Reshaping a nanobody against ribosomal protein bS6

An arginine stands out on a beta sheet of the small ribosomal subunit protein bS6 from the Microgenomates group, because all three binding loops (CDRs) of our starting nanobody meet it. Every structure and change in binding described here comes from computation, not measurement.

The target, possibly one domain of the protein: MILFRAMRTYELVLILKNSLSEEKRKKLLESLKKTLGSLKVAKEEILGEKALAYPIKKEKSGYYYILSLEGETISLDFEKKLTVQEDILRHLVVRKK

The starting nanobody: EVQLLESGGGEVQPGGSLRLSCAASGFTFRSYFMSWYRQAPGKQREWVSTILADPPIQYAESVKGRFTISRDNAKNTLYLQMSSLRAEDTAVYYCAKNKNPNYVDFDNDGYHYWGQGTLVTVKP

Co-folded model of the target and the binder:
Amino acid sequence: MILFRAMRTYELVLILKNSLSEEKRKKLLESLKKTLGSLKVAKEEILGEKALAYPIKKEKSGYYYILSLEGETISLDFEKKLTVQEDILRHLVVRKK
Amino acid sequence: EVQLLESGGGEVQPGGSLRLSCAASGFTFRSYFMSWYRQAPGKQREWVSTILADPPIQYAESVKGRFTISRDNAKNTLYLQMSSLRAEDTAVYYCAKNKNPNYVDFDNDGYHYWGQGTLVTVKP
């Protein structure tokens, strides 16, 4: 019996504290990627420092990443890590397909 | 009560332009990602674009380079500037706000507020 698995695509926008060093940003991103479960990173864009539309945790700017993700679904571990991580000012997960 | 009111739809020739607007009320507009979706006759509703700030802005591949999403937080208004319109862009366009400020997923009907839609028709 052949099981059909839905392929989903997501875009993840991450806004990190701009005060983090490059080394800390890379480490955080690596740790997030380890919780992806069935998803894989198809593309990573680094937009860098950008002004925020409004201050978040007293920060007026943030450091932006956009990750294209492919796979079955967002894992609970990934969602939890995005929510509890203090160095993430804001995140957005958009299901595209 | 959350209200989203789309306007600006109409008929246009291929290659033409239209600007859609969405007047929003009942929530702190600037704090939420706002999205445009569209639904062609007989088709499922599909995602078009999402904005929090400029950037980040996300577009469906089918509209990238032709559509520009923007917002005016002082006026609580979301916009979609459409150019180089094609027959395949004919659809009812919907403004959407997700209840979750960090997640946009069109499969979770209970997580979205929708406007009534505005019809865009691109003549053959």

Numbering is sequential along each chain, not by an antibody scheme. The arginine is target R90, touched by binder S31, F33, L52 and P101. CDR3 pairs its backbone with the same strand at target V93 and R95, while CDR2 lies over target E11, V13 and Y64. Each variant is made from the parent sequence, the best design so far.

With R30K/L52G/F106L, computed binding goes down, and no reliable pose emerges. In the parent sequence, binder L52 rests on target R90, binder R30 grazes target Y54, and F106 has no steady partner. Glycine may cost the packing against R90, but the three effects cannot be separated.

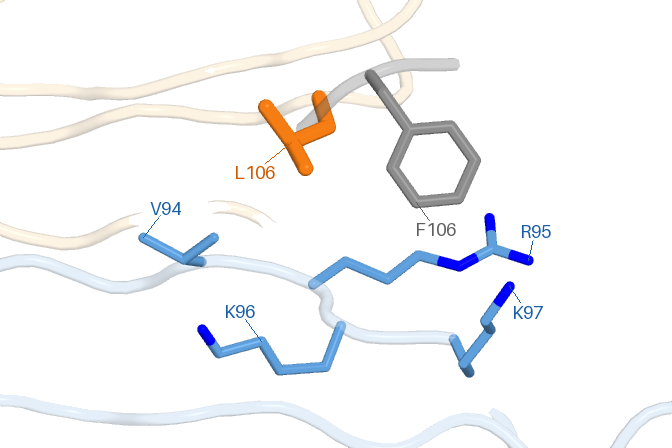
F106L near target V94, R95, K96 and K97, with the old side chain gray, the new one orange and target residues blue. The close-ups each come from a single predicted structure, whose polar contacts are dashed; the text follows the consensus of the predictions, so the two can differ.

F33E/D105E is expected to be a weaker binder and cannot be placed with confidence. Binder F33 normally covers target R90 and L92, while D105 forms a salt bridge with target R95. Glutamate may be a poor replacement for a ring lying on leucine, though the longer acid at 105 could also matter.

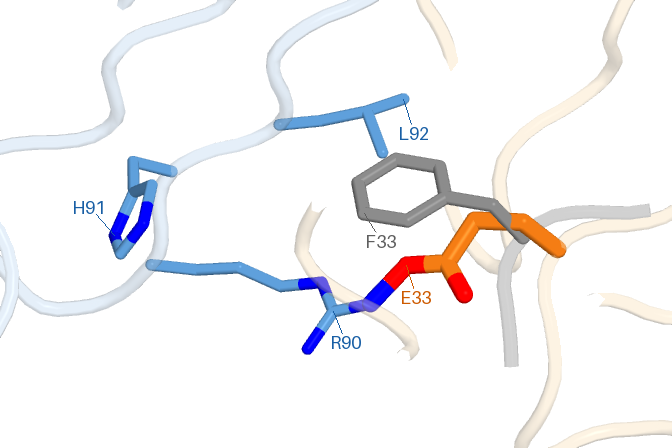
F33E beside target R90, H91 and L92.

F106G leaves predicted binding about the same. Neither phenylalanine nor glycine makes a steady contact from this CDR3 position, so the ring appears dispensable in the starting design.

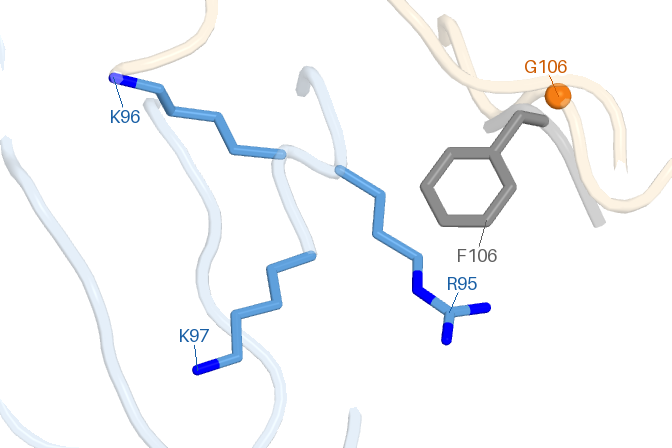
F106G near target R95, K96 and K97.

D105S also makes no clear difference to computed binding. The salt bridge to target R95 goes, and serine only brushes target V93. The pose shifts, and binder N102 loses its hold on the strand, but binder T50 and Y103 reach target L92 and T83, perhaps in compensation.

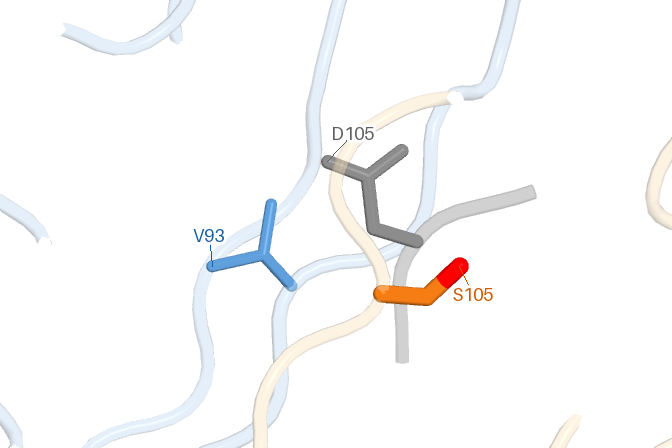
D105S beside target V93, with the old binder laid onto the new pose.

N102V/F106D/D107Q brings a predicted loss, with no dependable pose. It replaces the CDR3 asparagine lying against target H91 and removes the charge that pairs D107 with target R95. Either could hurt, as could the new acid at 106. The starting design remains the parent sequence.

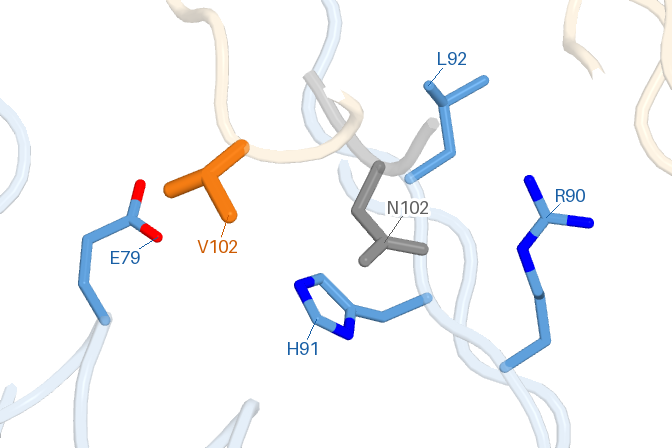
N102V near target E79, R90, H91 and L92, with the variant laid onto the earlier pose.

P56L/V104A is predicted to stabilize the complex and becomes the parent sequence. In CDR2, proline touches target V13 and Y64, and leucine keeps V13. In CDR3, alanine retains the hydrogen bonds to target V93 and R95, which need only backbone, and still touches V94. Elsewhere, binder R30 settles on target Y54, Q58 hydrogen-bonds to target E11, and F106 meets target V94 as framework W47 lets go. The benefit may lie in these adjustments, and neither substitution can claim it alone.

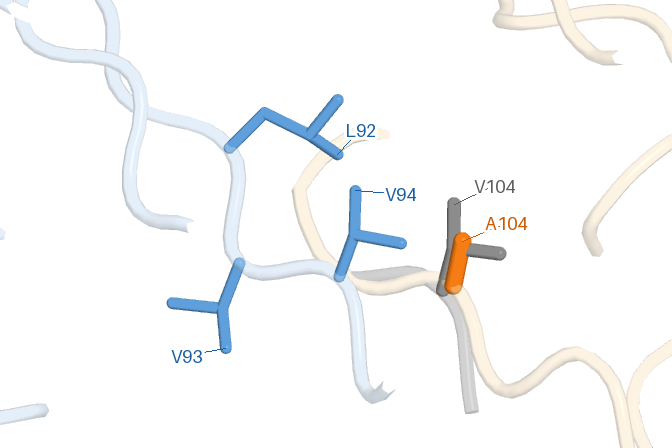
V104A beside target L92, V93 and V94.

On this new background, D105S sends computed binding down. Serine again gives up the salt bridge to target R95, and the pose shifts. Although binder W47 regains its contacts, the recently acquired links to target Y54 and E11 disappear, which may explain why a previously neutral substitution now has a cost.

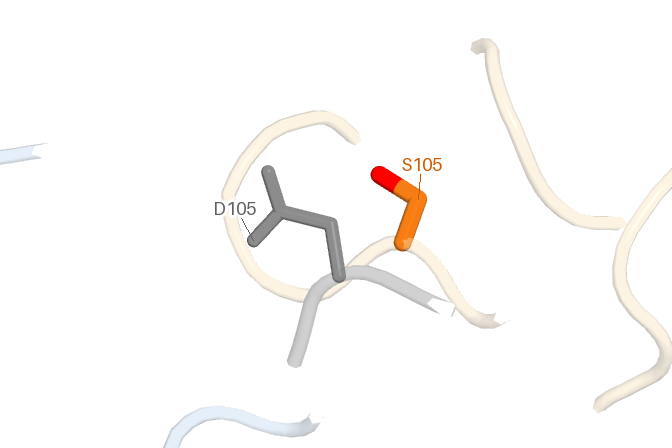
D105S, with the old binder laid onto the new pose.

Q58R/D105S leaves predicted binding level and is not kept. In CDR2, arginine turns the hydrogen bond with target E11 into a salt bridge and lies on target V13 and L92, though near the like charge of K96. In the shifted pose, binder S105 hydrogen-bonds to target E79. Since D105S alone is a predicted loss here, Q58R appears to offset it.

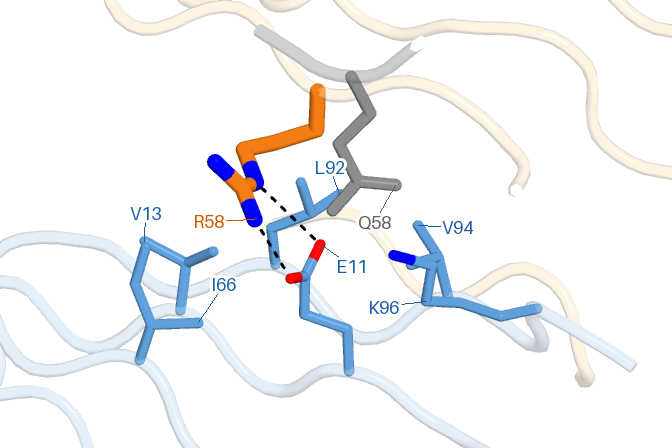
Q58R among target E11, V13, I66, L92, V94 and K96.

F106G now produces a large predicted loss and no trustworthy pose. The ring had no steady partner in the starting design, but in this parent sequence it sits against target V94. Removing it probably strips away useful hydrophobic packing, and glycine may also loosen the loop.

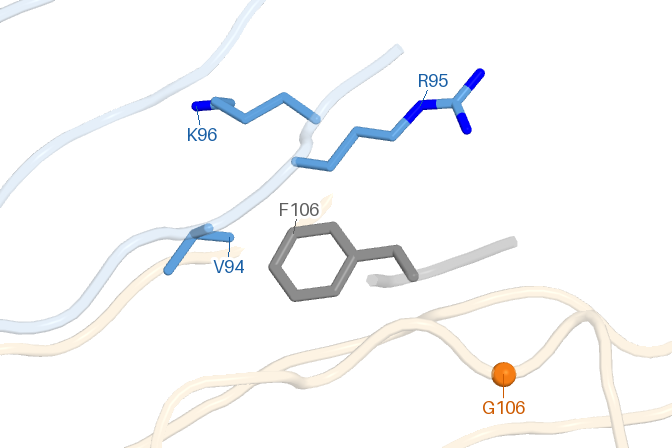
F106G near target V94, R95 and K96, with the variant laid onto the earlier pose.

Computed binding goes up with I57E/Q58R/D105S, and all three are carried forward. The pose shifts, with binder R58 pairing with target E11 and lying against I66, and binder S105 bonding to target E79 in place of the old bridge to R95. Only I57E distinguishes this variant from the neutral Q58R/D105S, so it seems to tip the balance. The contacts do not explain how, since neither residue at 57 steadily touches the target.

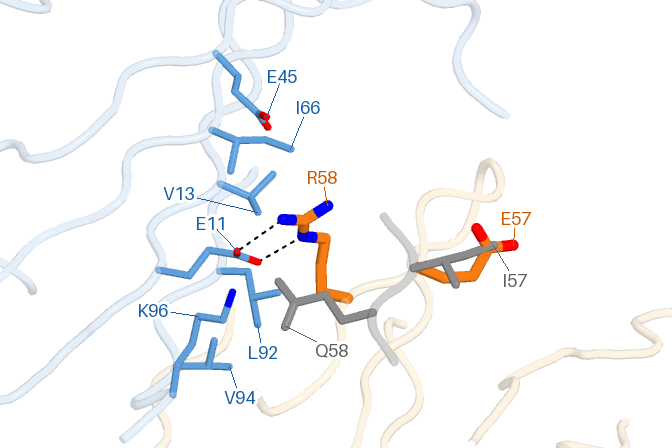
Q58R and I57E with target E11, V13, E45, I66, L92, V94 and K96.

L56P/D107G is predicted to destabilize the complex. Proline touches target L47 and Y64 just as leucine now does, and glycine gives up only a glancing contact with target Y10. Framework E61 also slips off target K96. These small changes explain little, and altered loop flexibility may contribute.

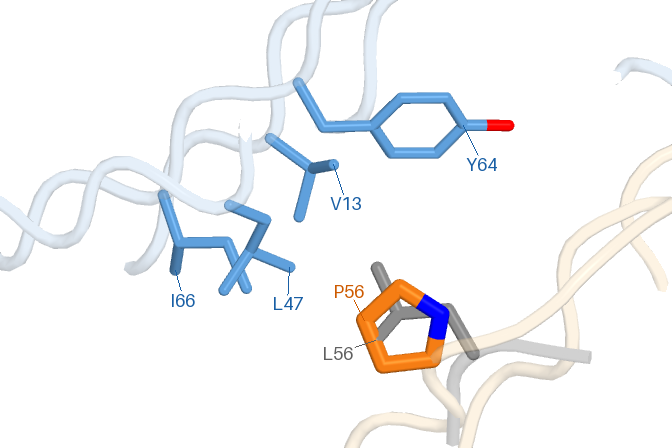
L56P beside target V13, L47, Y64 and I66.

L52P/R58Y is expected to be a much weaker binder. Tyrosine lies on target V13 and L92 but cannot replace the salt bridge to E11. Proline loses the light contacts of binder L52 with target V13, I15, Y64 and L92, and may distort CDR2. Both substitutions are plausible causes.

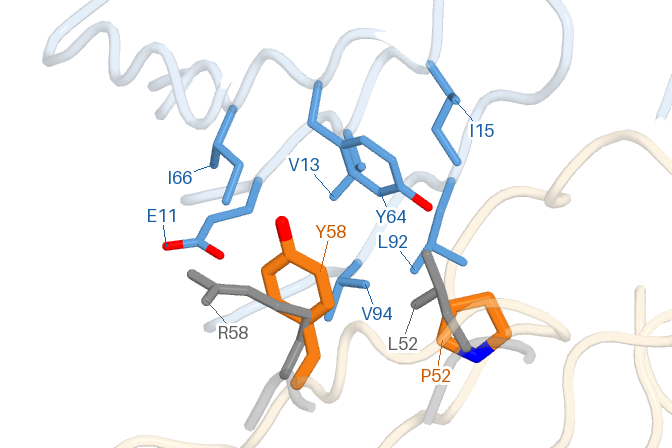
R58Y and L52P with target E11, V13, I15, Y64, I66, L92 and V94.

With Y103K/S105N, computed binding holds steady, and the parent sequence stays. Lysine lies along target T83 and H91 as tyrosine does, adding a hydrogen bond to the T83 backbone, while asparagine keeps the bond to target E79. Both CDR3 positions seem to accept another side chain that does the same job.

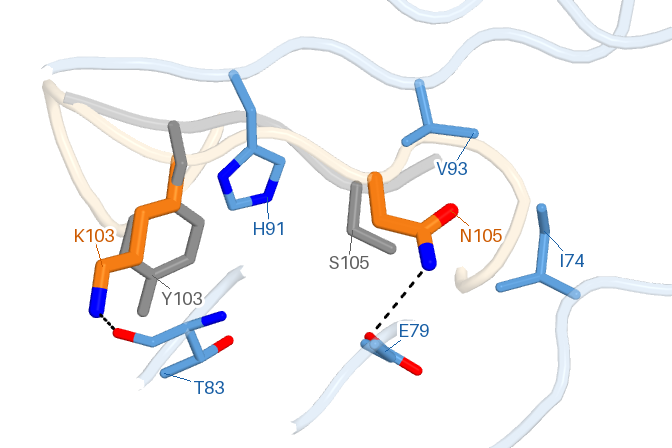
Y103K and S105N with target I74, E79, T83, H91 and V93.

N98S gives a predicted gain and joins the parent sequence. Neither residue at this CDR3 position has a steady target contact, but over in CDR2, D54 gains a salt bridge with target R90. The effect is presumably indirect, with the smaller side chain perhaps letting the loops settle differently.

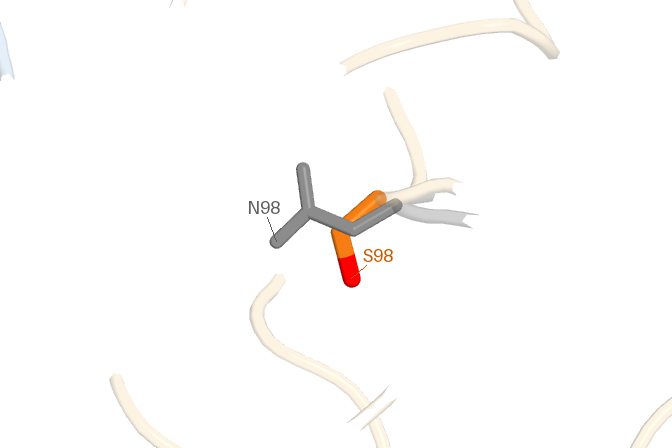
N98S, with no target residue close enough to be drawn.

F33H has little effect on predicted binding and is not kept. Phenylalanine spans target R90, H91 and L92, whereas histidine stays on L92 and hydrogen-bonds to the H91 backbone. A polar ring can apparently trade some packing for a hydrogen bond here.

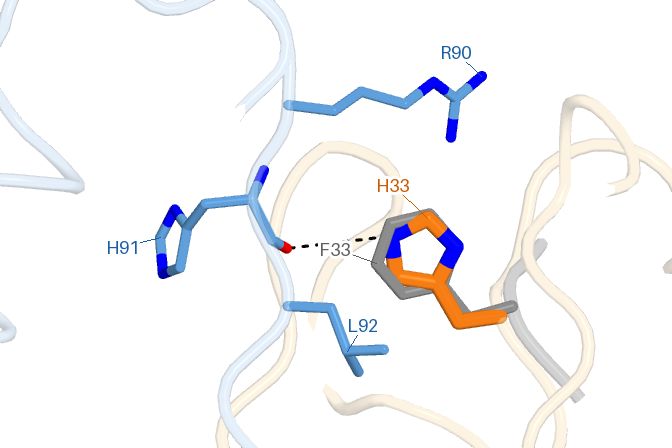
F33H beside target R90, H91 and L92.

Computed binding is likewise essentially unchanged by N108G. Glycine drops this CDR3 asparagine's contact with target L76 and its hydrogen bond to E79, suggesting that they add little overall.

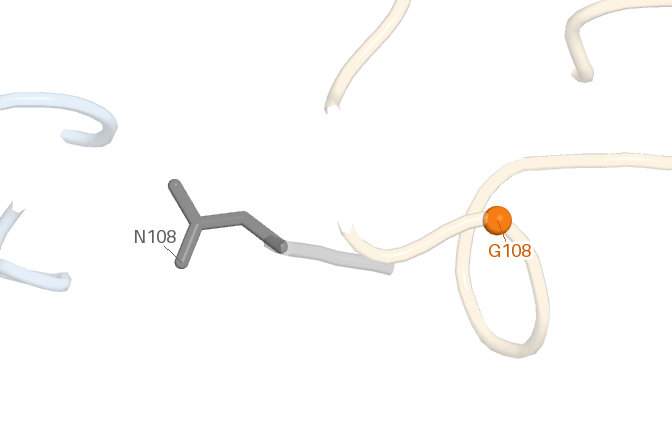
N108G, with the old binder laid onto the new pose.

T50W/A53Q/A104I results in a predicted loss. Binder T50 touches target L92, while the much larger tryptophan reaches target E11, V13 and V94 in a shifted pose. Binder position 53 makes only faint contacts either way. Isoleucine touches target V93 but lacks alanine's backbone hydrogen bonds, which in this parent sequence go to H91 and V93. The added bulk may pry apart the strand pairing, though no single substitution can be blamed.

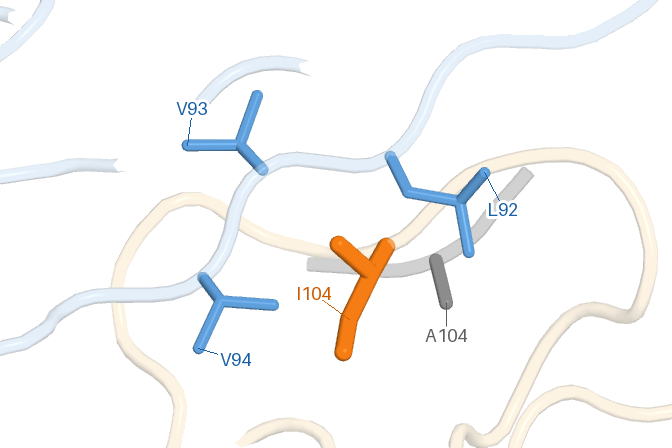
A104I beside target L92, V93 and V94.

L56P/R58E is predicted to destabilize the complex severely. Proline keeps target Y64 but loses L47, and glutamate puts a negative charge beside target E11, where arginine made a salt bridge. Turning attraction into repulsion is a likely cause, consistent with the large predicted loss in the variant containing R58Y, although both also introduce a proline.

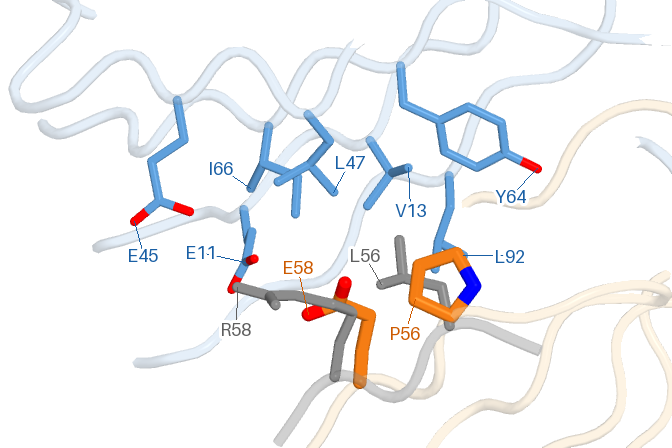
R58E and L56P with target E11, V13, E45, L47, Y64, I66 and L92.

S31W/N108E is expected to be a stronger binder and is kept. In CDR1, serine's backbone hydrogen bond to target R90 gives way to one with target Y54, against which tryptophan also lays its broad ring. Glutamate at 108 leaves target L76 and E79, but binder Y111 takes up a bond to E79, and F106 gains target Y10 and R95. Both the aromatic packing and the CDR3 rearrangement may help.

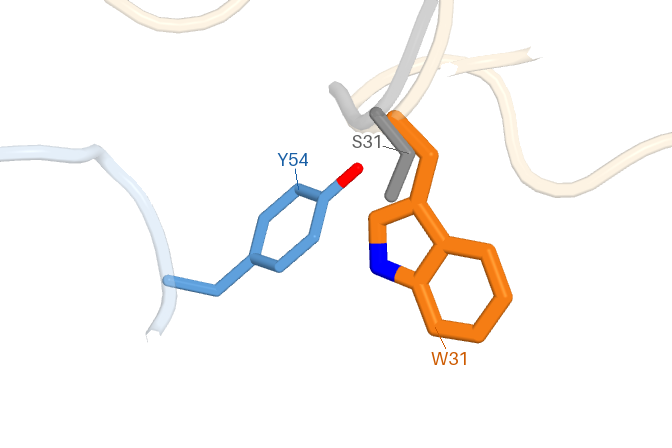
S31W beside target Y54.

That variant is the best overall, carrying S31W/P56L/I57E/Q58R/N98S/V104A/D105S/N108E. Its predicted gain over the start is large, and its modelled interface is moderately confident.

Its sequence: EVQLLESGGGEVQPGGSLRLSCAASGFTFRWYFMSWYRQAPGKQREWVSTILADPLERYAESVKGRFTISRDNAKNTLYLQMSSLRAEDTAVYYCAKSKNPNYASFDEDGYHYWGQGTLVTVKP

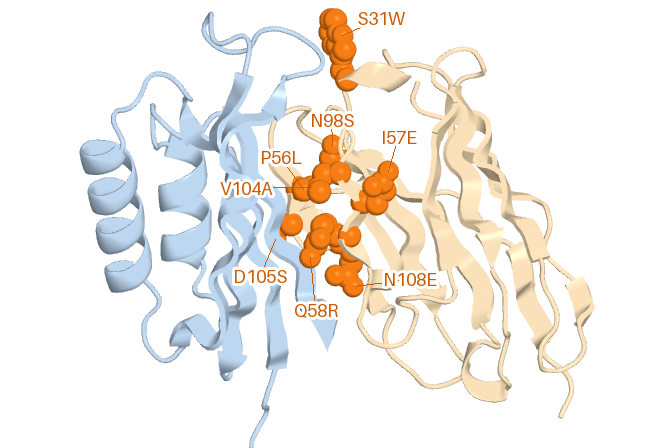
The final complex, with the target pale blue, the binder pale orange and side chains that differ from the start as orange spheres.

The predictions favor a binder whose CDR3 pairs backbone to backbone with target H91 and V93, through binder positions 102, 104 and 106. A small residue suits 104, and phenylalanine at 106 covers target Y10, V93, V94 and R95. Position 103 accepts tyrosine or lysine against target T83 and H91, and 105 accepts serine or asparagine as a partner for target E79.

Around that strand, they favor complementary charges: binder R58 against target E11, D54 against target R90, and E61 against target K96. Packing comes from a ring at 33 over target L92, leucine at 56 on target L47 and Y64, and tryptophan at 31 on target Y54. Binder E57 and S98 appear to help without steady contact.

The changes to avoid are those associated with predicted losses, often in combination: giving up the positive charge at 58, removing the ring at 106 once it is engaged, an acid at 33, glycine or proline at 52, a return to proline at 56, and added bulk at 50 and 104 together.